Student: An arginine juts from a helix of alkylmercury lyase, our target, and meets a nanobody binder.

The target sequence is MIELLIINDCPNSAPAKDLFLRALALEGLDPRSLAVKVIENDDDAAAADFHGSPSFVMDGQDLFPATGEPAVSCRVYATETGLAGLPELDVLRRAIRAA

The starting binder is EVQLVESGGGLVQPGGSLTLSCAASGFSLSDKYVAWYRQAPGKKRELVAGISSSSIADYMDSVKGRFTISRDNAKNSVYLQMNSLRAEDTAVYYCATFGFEGTGTYQTPKFLWGQGTLVTVSS

The two are predicted to dock like this:
Amino acid sequence: MIELLIINDCPNSAPAKDLFLRALALEGLDPRSLAVKVIENDDDAAAADFHGSPSFVMDGQDLFPATGEPAVSCRVYATETGLAGLPELDVLRRAIRAA
Amino acid sequence: EVQLVESGGGLVQPGGSLTLSCAASGFSLSDKYVAWYRQAPGKKRELVAGISSSSIADYMDSVKGRFTISRDNAKNSVYLQMNSLRAEDTAVYYCATFGFEGTGTYQTPKFLWGQGTLVTVSS
């Protein structure tokens, strides 16, 4: 099961769809396996262990494990050039391979 | 009615060039990730190259430096320029795009394929 968890109010939710599809295709996985789920409230965030939009999930596990409380919020990722709203493509591809 | 139509395939000698075209009808490619896949006889369909909605190109290592993907949103089309062709490039080439279907809190991707265009690289 491959899931992208988002909230619609975050600016990187739409670009995250594009990013995950690119990474899956480059890793030879079937992009039809990707589902996009919109997290709407704190209960859904807690149930999914959601730490902000976007979250890249494979087999129920966040590819970028986070500490702290689940939250309906916009997420940042550390990159080589600083904080960003999305991981780098190569980093996401490596995370997919390790899962 | 929505569809993708590939064209430009043919027979070419090793070292030659071809340009493949993918034209969409019934919908716009401008906000879509578009990819070229190929399938050689007896092999699985494999990614060749892709281009994002913002025109960022991705290439598999086997074609990097030889193939160029591009988009022309005014013509609702994507192109694959293939140079320095080799026998192992012989395959049916498919254009594909990904959309998301569903409303509300759950969306799934829909994969749309063209019919394919045959490229044969032979002496």

How should I read the variants?

Tutor: The structures and the changes in binding are all computed, not measured. Each variant makes a substitution in the reference, the best binder so far. Numbering is sequential along each chain, with no antibody scheme.

Student: Binder T105, in CDR3, shares a backbone hydrogen bond with target V38 and rests against target E40. If T105H were the only difference, would binding remain the same?

Tutor: Yes, it is predicted to stay about the same. Histidine keeps both contacts, and a bond between backbones probably depends little on this side chain.

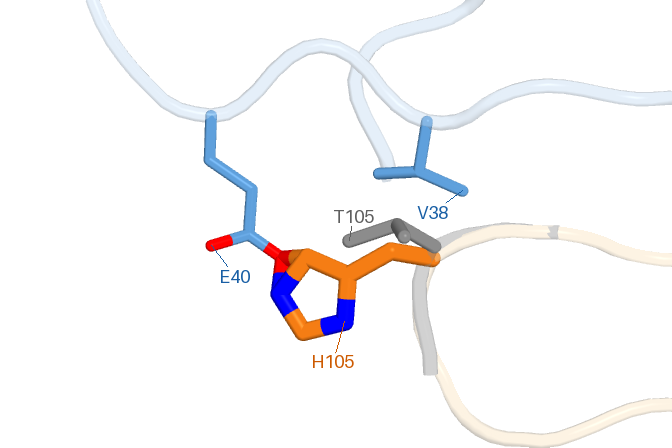
T105H is shown with the old side chain in gray, the new one in orange, and target V38 and E40 in blue. Here and below, any dashes link polar atoms that lie close in one sampled model; the text follows the consensus of the predictions, so the two can differ.

Student: Binder F98, also in CDR3, lies against target L21 and P31. Does F98M give better affinity than the reference has?

Tutor: No, predicted affinity is about equal. Methionine reaches both residues, so a flexible nonpolar chain seems able to stand in for the ring.

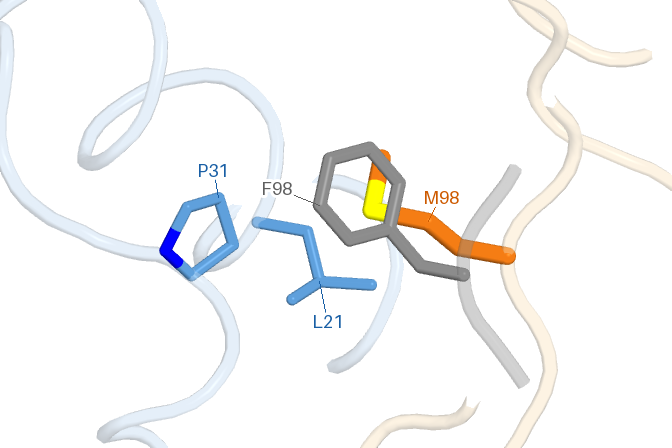
F98M is shown beside target L21 and P31.

Student: Assume T105I replaces the threonine next to target V38 and E40. Is binding predicted to drop?

Tutor: No, it is predicted to stay level. Isoleucine preserves both contacts, suggesting that the hydroxyl is dispensable. Binder I56 also picks up target R22, without evident benefit.

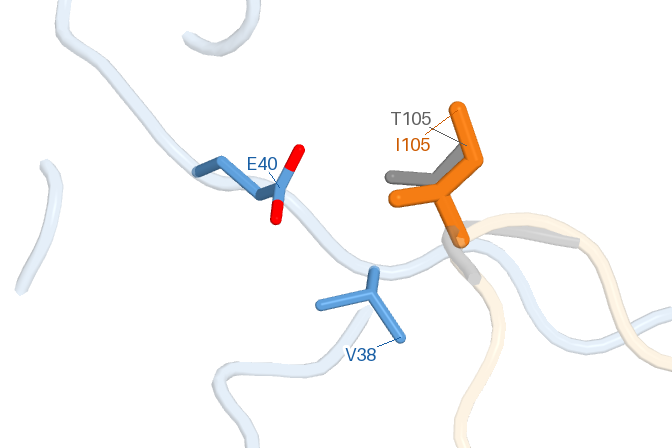
T105I is shown with target V38 and E40.

Student: Binder D58, in CDR2, forms a salt bridge with that helical arginine, target R22, and touches target L26. Does D58V bind less or more avidly?

Tutor: Far less avidly, by prediction, and the binder has no reliable placement. The likely cause is that valine leaves the arginine without its negatively charged partner.

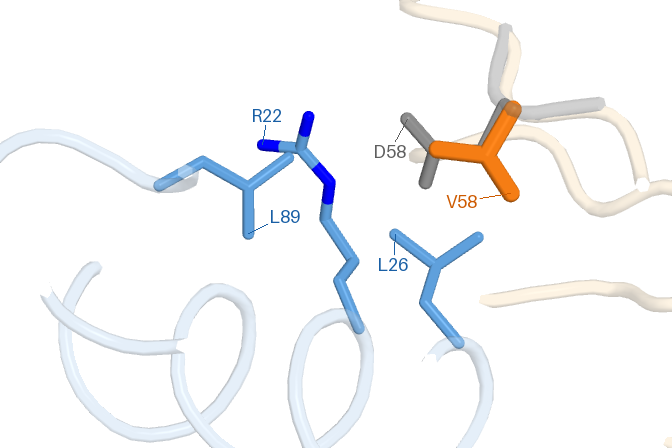
D58V is laid onto the earlier design's pose, with target R22, L26 and L89.

Student: Binder Y33, in CDR1, leans on target R22. How does Y33F stack up against the reference?

Tutor: Behind it in predicted binding, with a pose too uncertain to read contacts from. Only the hydroxyl is removed, which suggests that it matters, though no specific hydrogen bond is identified to explain why.

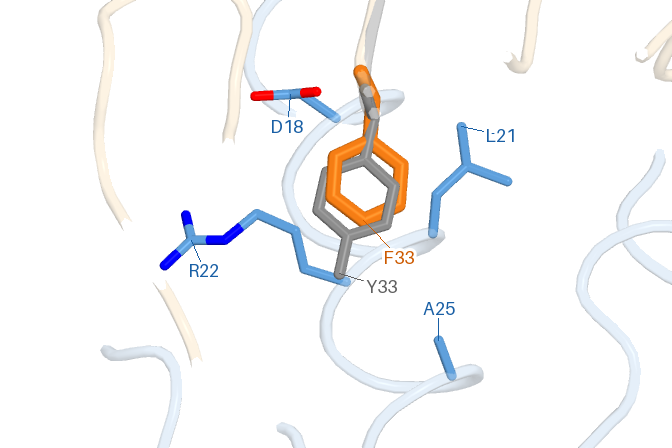
Y33F is shown with target D18, L21, R22 and A25.

Student: Binder F111, in CDR3, covers target P31 and R32. True or false: with F111S, the binder no longer binds as well.

Tutor: False; it is predicted to bind far better, and this variant becomes the reference. Serine keeps target R32 and gives up P31, while binder F98 gains target R32 and binder I56 gains target R22. Perhaps the bulky ring keeps neighbouring residues from settling onto the target.

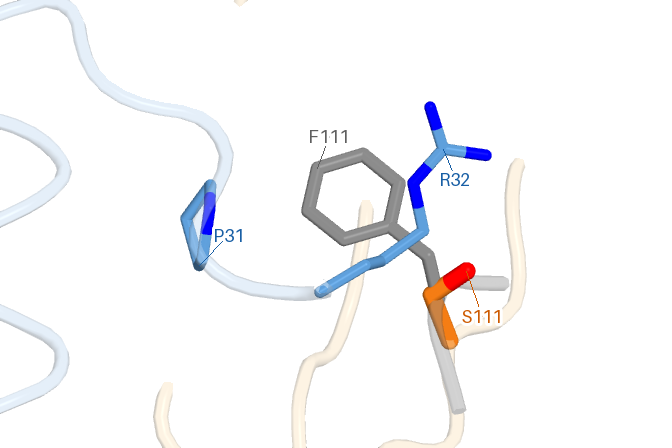
F111S is shown beside target P31 and R32.

Student: In this reference, binder Y33 contacts target L21 as well as R22. If Y33L were the only difference, would binding remain the same?

Tutor: No, it is predicted to fall sharply, and no dependable pose emerges. Leucine lacks both the hydroxyl and the flat ring, which may suit the arginine better than a branched aliphatic chain does.

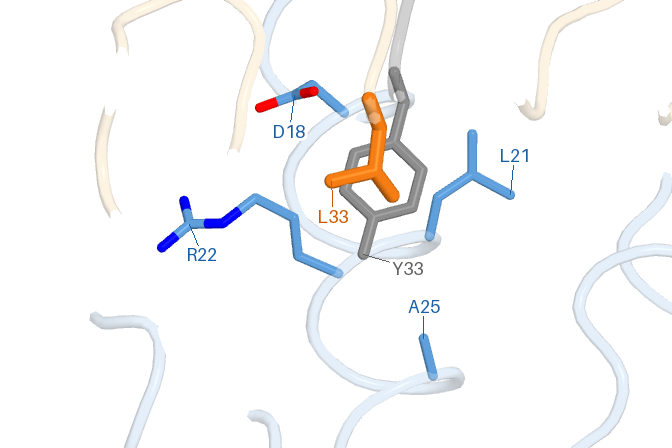
Y33L is shown among target D18, L21, R22 and A25.

Student: Binder G104, in CDR3, only grazes target V38. Does G104P give better affinity?

Tutor: Yes, better predicted affinity, so it is carried forward. Proline merely brushes target N8 and V38. Nearby, binder T105, T108 and P109 gain packing against target V38, A35 and L21 respectively, while binder Q107 loses its packing against target V36. Replacing flexible glycine may steady the loop in a useful shape.

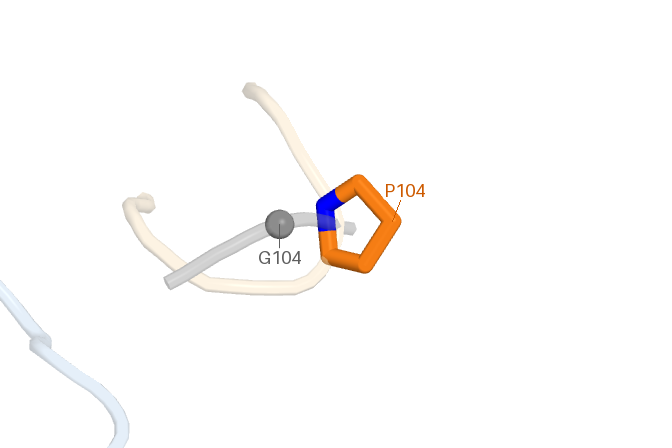
G104P is shown with no target residue close enough to be drawn.

Student: Binder P109 now sits among target L21, P31, R32 and L34. Assume P109V is introduced. Is binding predicted to drop?

Tutor: No, it is predicted to rise, and the substitution joins the reference. Valine has the same partners. Binder F98 trades target R32 for L21, binder Y33 loses target A25, and binder T105 loses target E40. These shifts don't clearly explain the gain; valine may simply fit this largely nonpolar patch better.

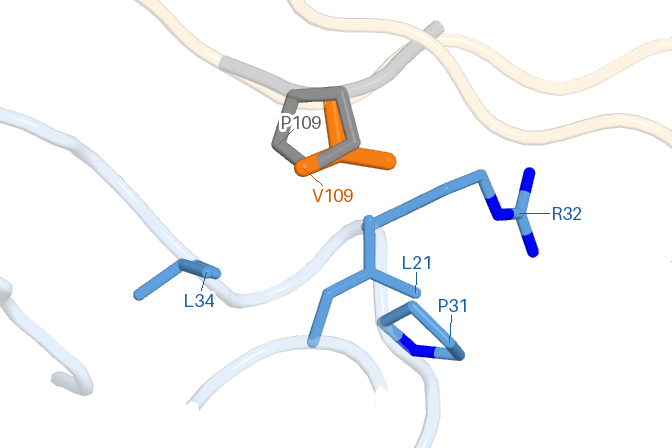
P109V is shown with target L21, P31, R32 and L34.

Student: Binder Y106 lies over A35 and K37 on a target strand. Does Y106H bind less or more avidly than the reference?

Tutor: About equally avidly in the prediction, so tyrosine stays. Histidine retains target K37 but loses A35, a contact that apparently adds little.

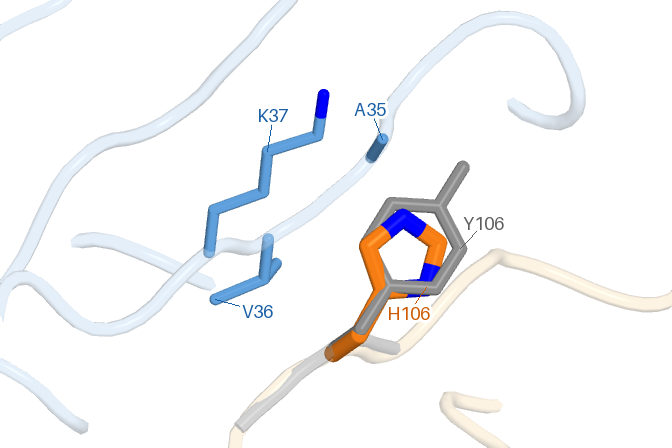
Y106H is shown alongside target A35, V36 and K37.

Student: How does Y106E stack up, replacing that same tyrosine over target A35 and K37?

Tutor: Roughly level in computed binding. Glutamate touches only the lysine and forms no salt bridge with it. Placing opposite charges near each other does not guarantee a gain.

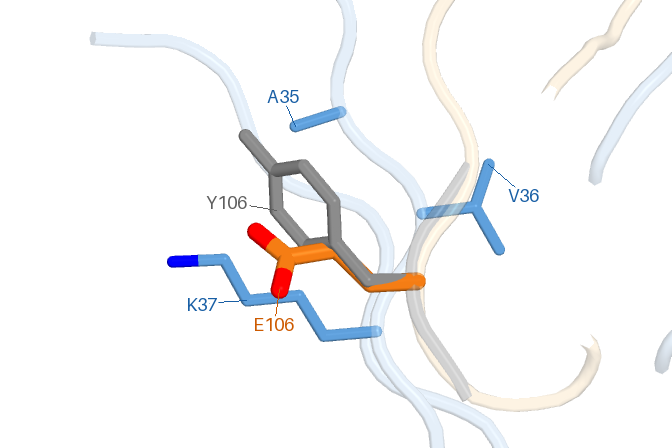
Y106E is shown with target A35, V36 and K37.

Student: Binder V109 nestles against target L21, P31, R32 and L34. True or false: with V109I, the binder no longer binds as well.

Tutor: False; it is expected to bind about as well, and valine stays. Isoleucine meets the same residues, so the patch seems to accept an extra carbon without rewarding it.

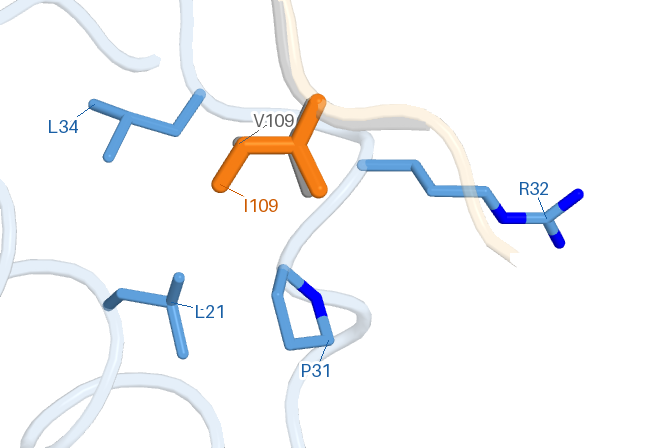
V109I is shown among target L21, P31, R32 and L34.

Student: Binder F98 rests on target L21 and P31. If F98I were the only difference, would binding remain the same?

Tutor: No, predicted binding decreases greatly. Isoleucine still touches both, but binder V109 loses target L21. Since methionine is tolerated in the starting binder, branching close to the backbone may be the trouble, disturbing the packing shared around that leucine.

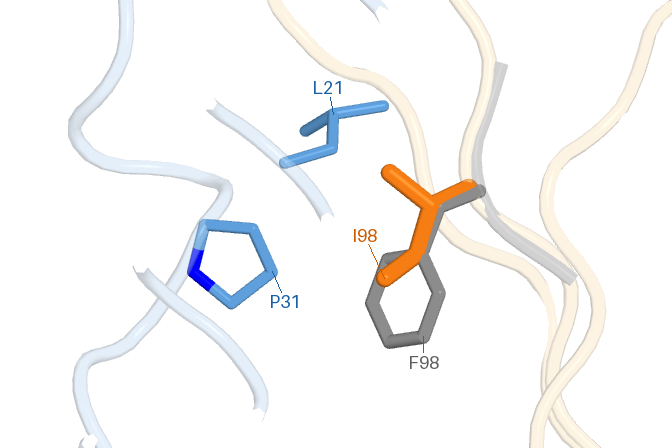
F98I is shown next to target L21 and P31.

Student: Does V109R, replacing the valine against target L21, P31, R32 and L34, give better affinity?

Tutor: No, much poorer predicted affinity. Arginine keeps target L21, P31 and L34, hydrogen-bonds to the backbone of P31, and pairs backbones with L34. However, both it and binder S111 lose target R32, and binder F98 loses target L21, though binder Y33 regains target A25. A long, positive side chain on a nonpolar patch beside another arginine probably costs more than the new bonds repay.

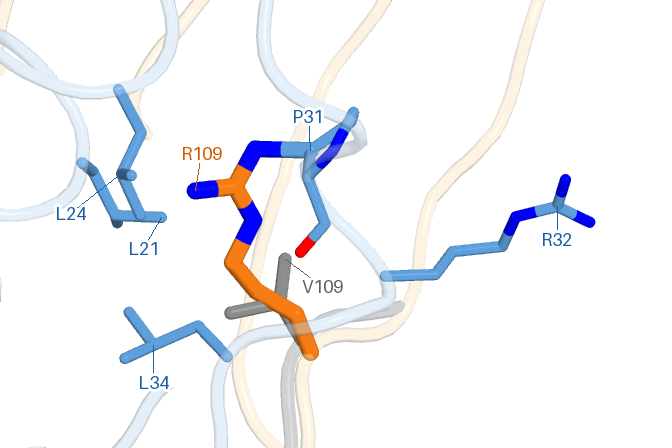
V109R is shown with target L21, L24, P31, R32 and L34.

Student: Binder Q107 hydrogen-bonds to target K17 and pairs backbones with target V36. Assume Q107E is introduced. Is binding predicted to drop?

Tutor: No, it is predicted to stay level, so glutamine remains. Glutamate keeps the backbone bond and makes a salt bridge with the lysine. The cost of taking water away from the charges may offset their attraction.

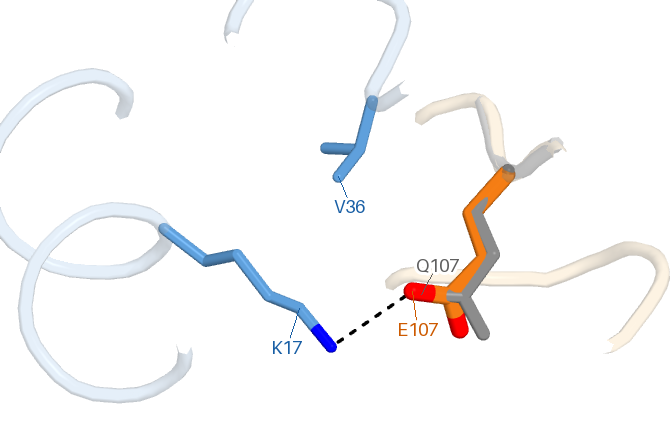
Q107E is shown beside target K17 and V36.

Student: Back at binder F98, against target L21 and P31, does F98Y bind less or more avidly?

Tutor: About equally avidly, as modelled, leaving the reference unchanged. Tyrosine holds both contacts, presumably because it offers the same ring and there is room for its hydroxyl.

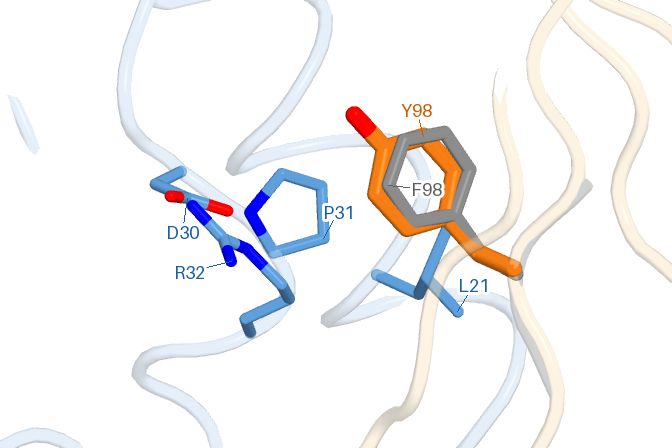
F98Y is shown with target L21, D30, P31 and R32.

Student: Binder P104 just skims target N8 and V38. How does P104V stack up against the reference?

Tutor: Roughly level in predicted binding, so proline stays. Valine makes a backbone hydrogen bond to target N8, with no clear advantage. Both residues restrict the backbone more than glycine does, which may be what helps here.

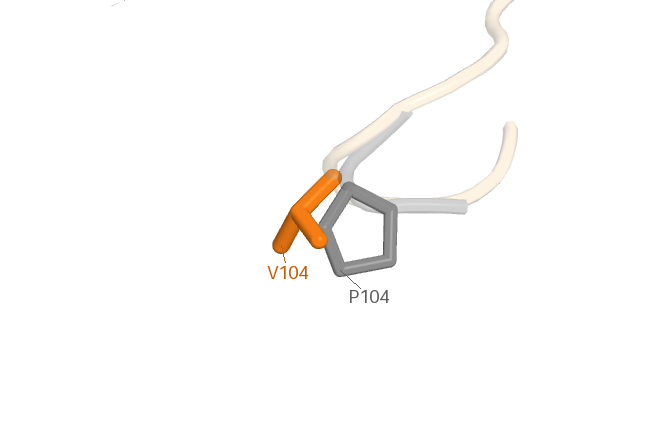
P104V is shown without target residues, none being near enough to draw.

Student: Binder Y33 presses against target L21 and R22. True or false: with Y33K, the binder no longer binds as well.

Tutor: True, it is predicted to bind far less well. The binder adopts a different pose, with lysine only faintly contacting target D49 and G60. Losing the ring and bringing a positive charge toward target R22 plausibly disfavors the original arrangement.

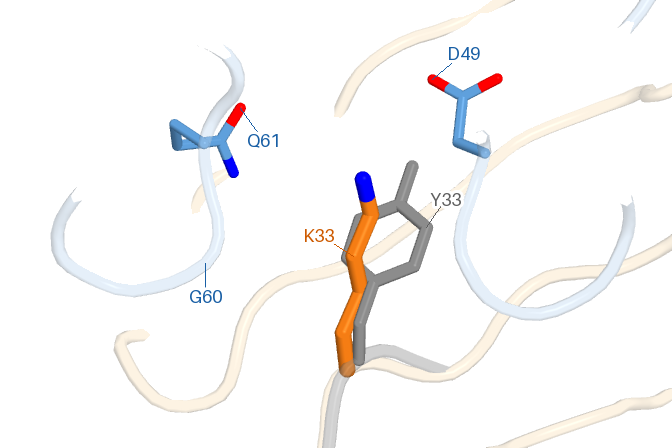
Y33K is shown with the old binder laid onto the new pose, near target D49, G60 and Q61.

Student: Which design ranks highest overall?

Tutor: The one carrying G104P/P109V/F111S. It is predicted to bind far better than the start, and its interface is modelled with confidence.

Its sequence is EVQLVESGGGLVQPGGSLTLSCAASGFSLSDKYVAWYRQAPGKKRELVAGISSSSIADYMDSVKGRFTISRDNAKNSVYLQMNSLRAEDTAVYYCATFGFEGTPTYQTVKSLWGQGTLVTVSS

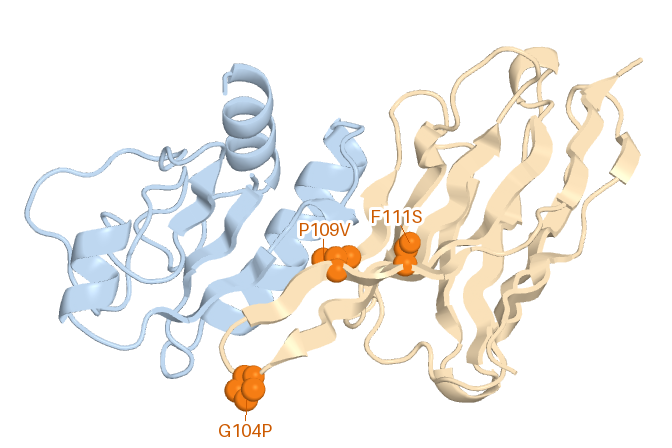
The whole final complex is shown with the target in pale blue, the binder in pale orange, and the G104P/P109V/F111S side chains as orange spheres.

Student: What does this target want from a binder?

Tutor: Around target R22, the predictions favor aspartate at binder position 58 and tyrosine at 33; every replacement tried at either loses ground. Binder I56 also meets that arginine, and framework residues L47 and M60 cover target L26, though these positions are untested.

On the patch around target L21, P31 and L34, they favor valine or isoleucine at binder 109 and phenylalanine or tyrosine at 98, with methionine tolerated there in the starting design. Binder F100, also untested, spans target K17, L21, L34 and V36. Beside target R32, small serine is much preferred to phenylalanine at binder 111.

Along the target strand, binder 105 and 107 supply backbone hydrogen bonds, and the side chains tried from 105 to 107 make little predicted difference. Just before them, proline or valine is favored over glycine at 104.

The predictions argue against removing the acid at binder 58, replacing the tyrosine at 33, putting isoleucine at 98 or arginine at 109, and leaving a bulky ring at 111.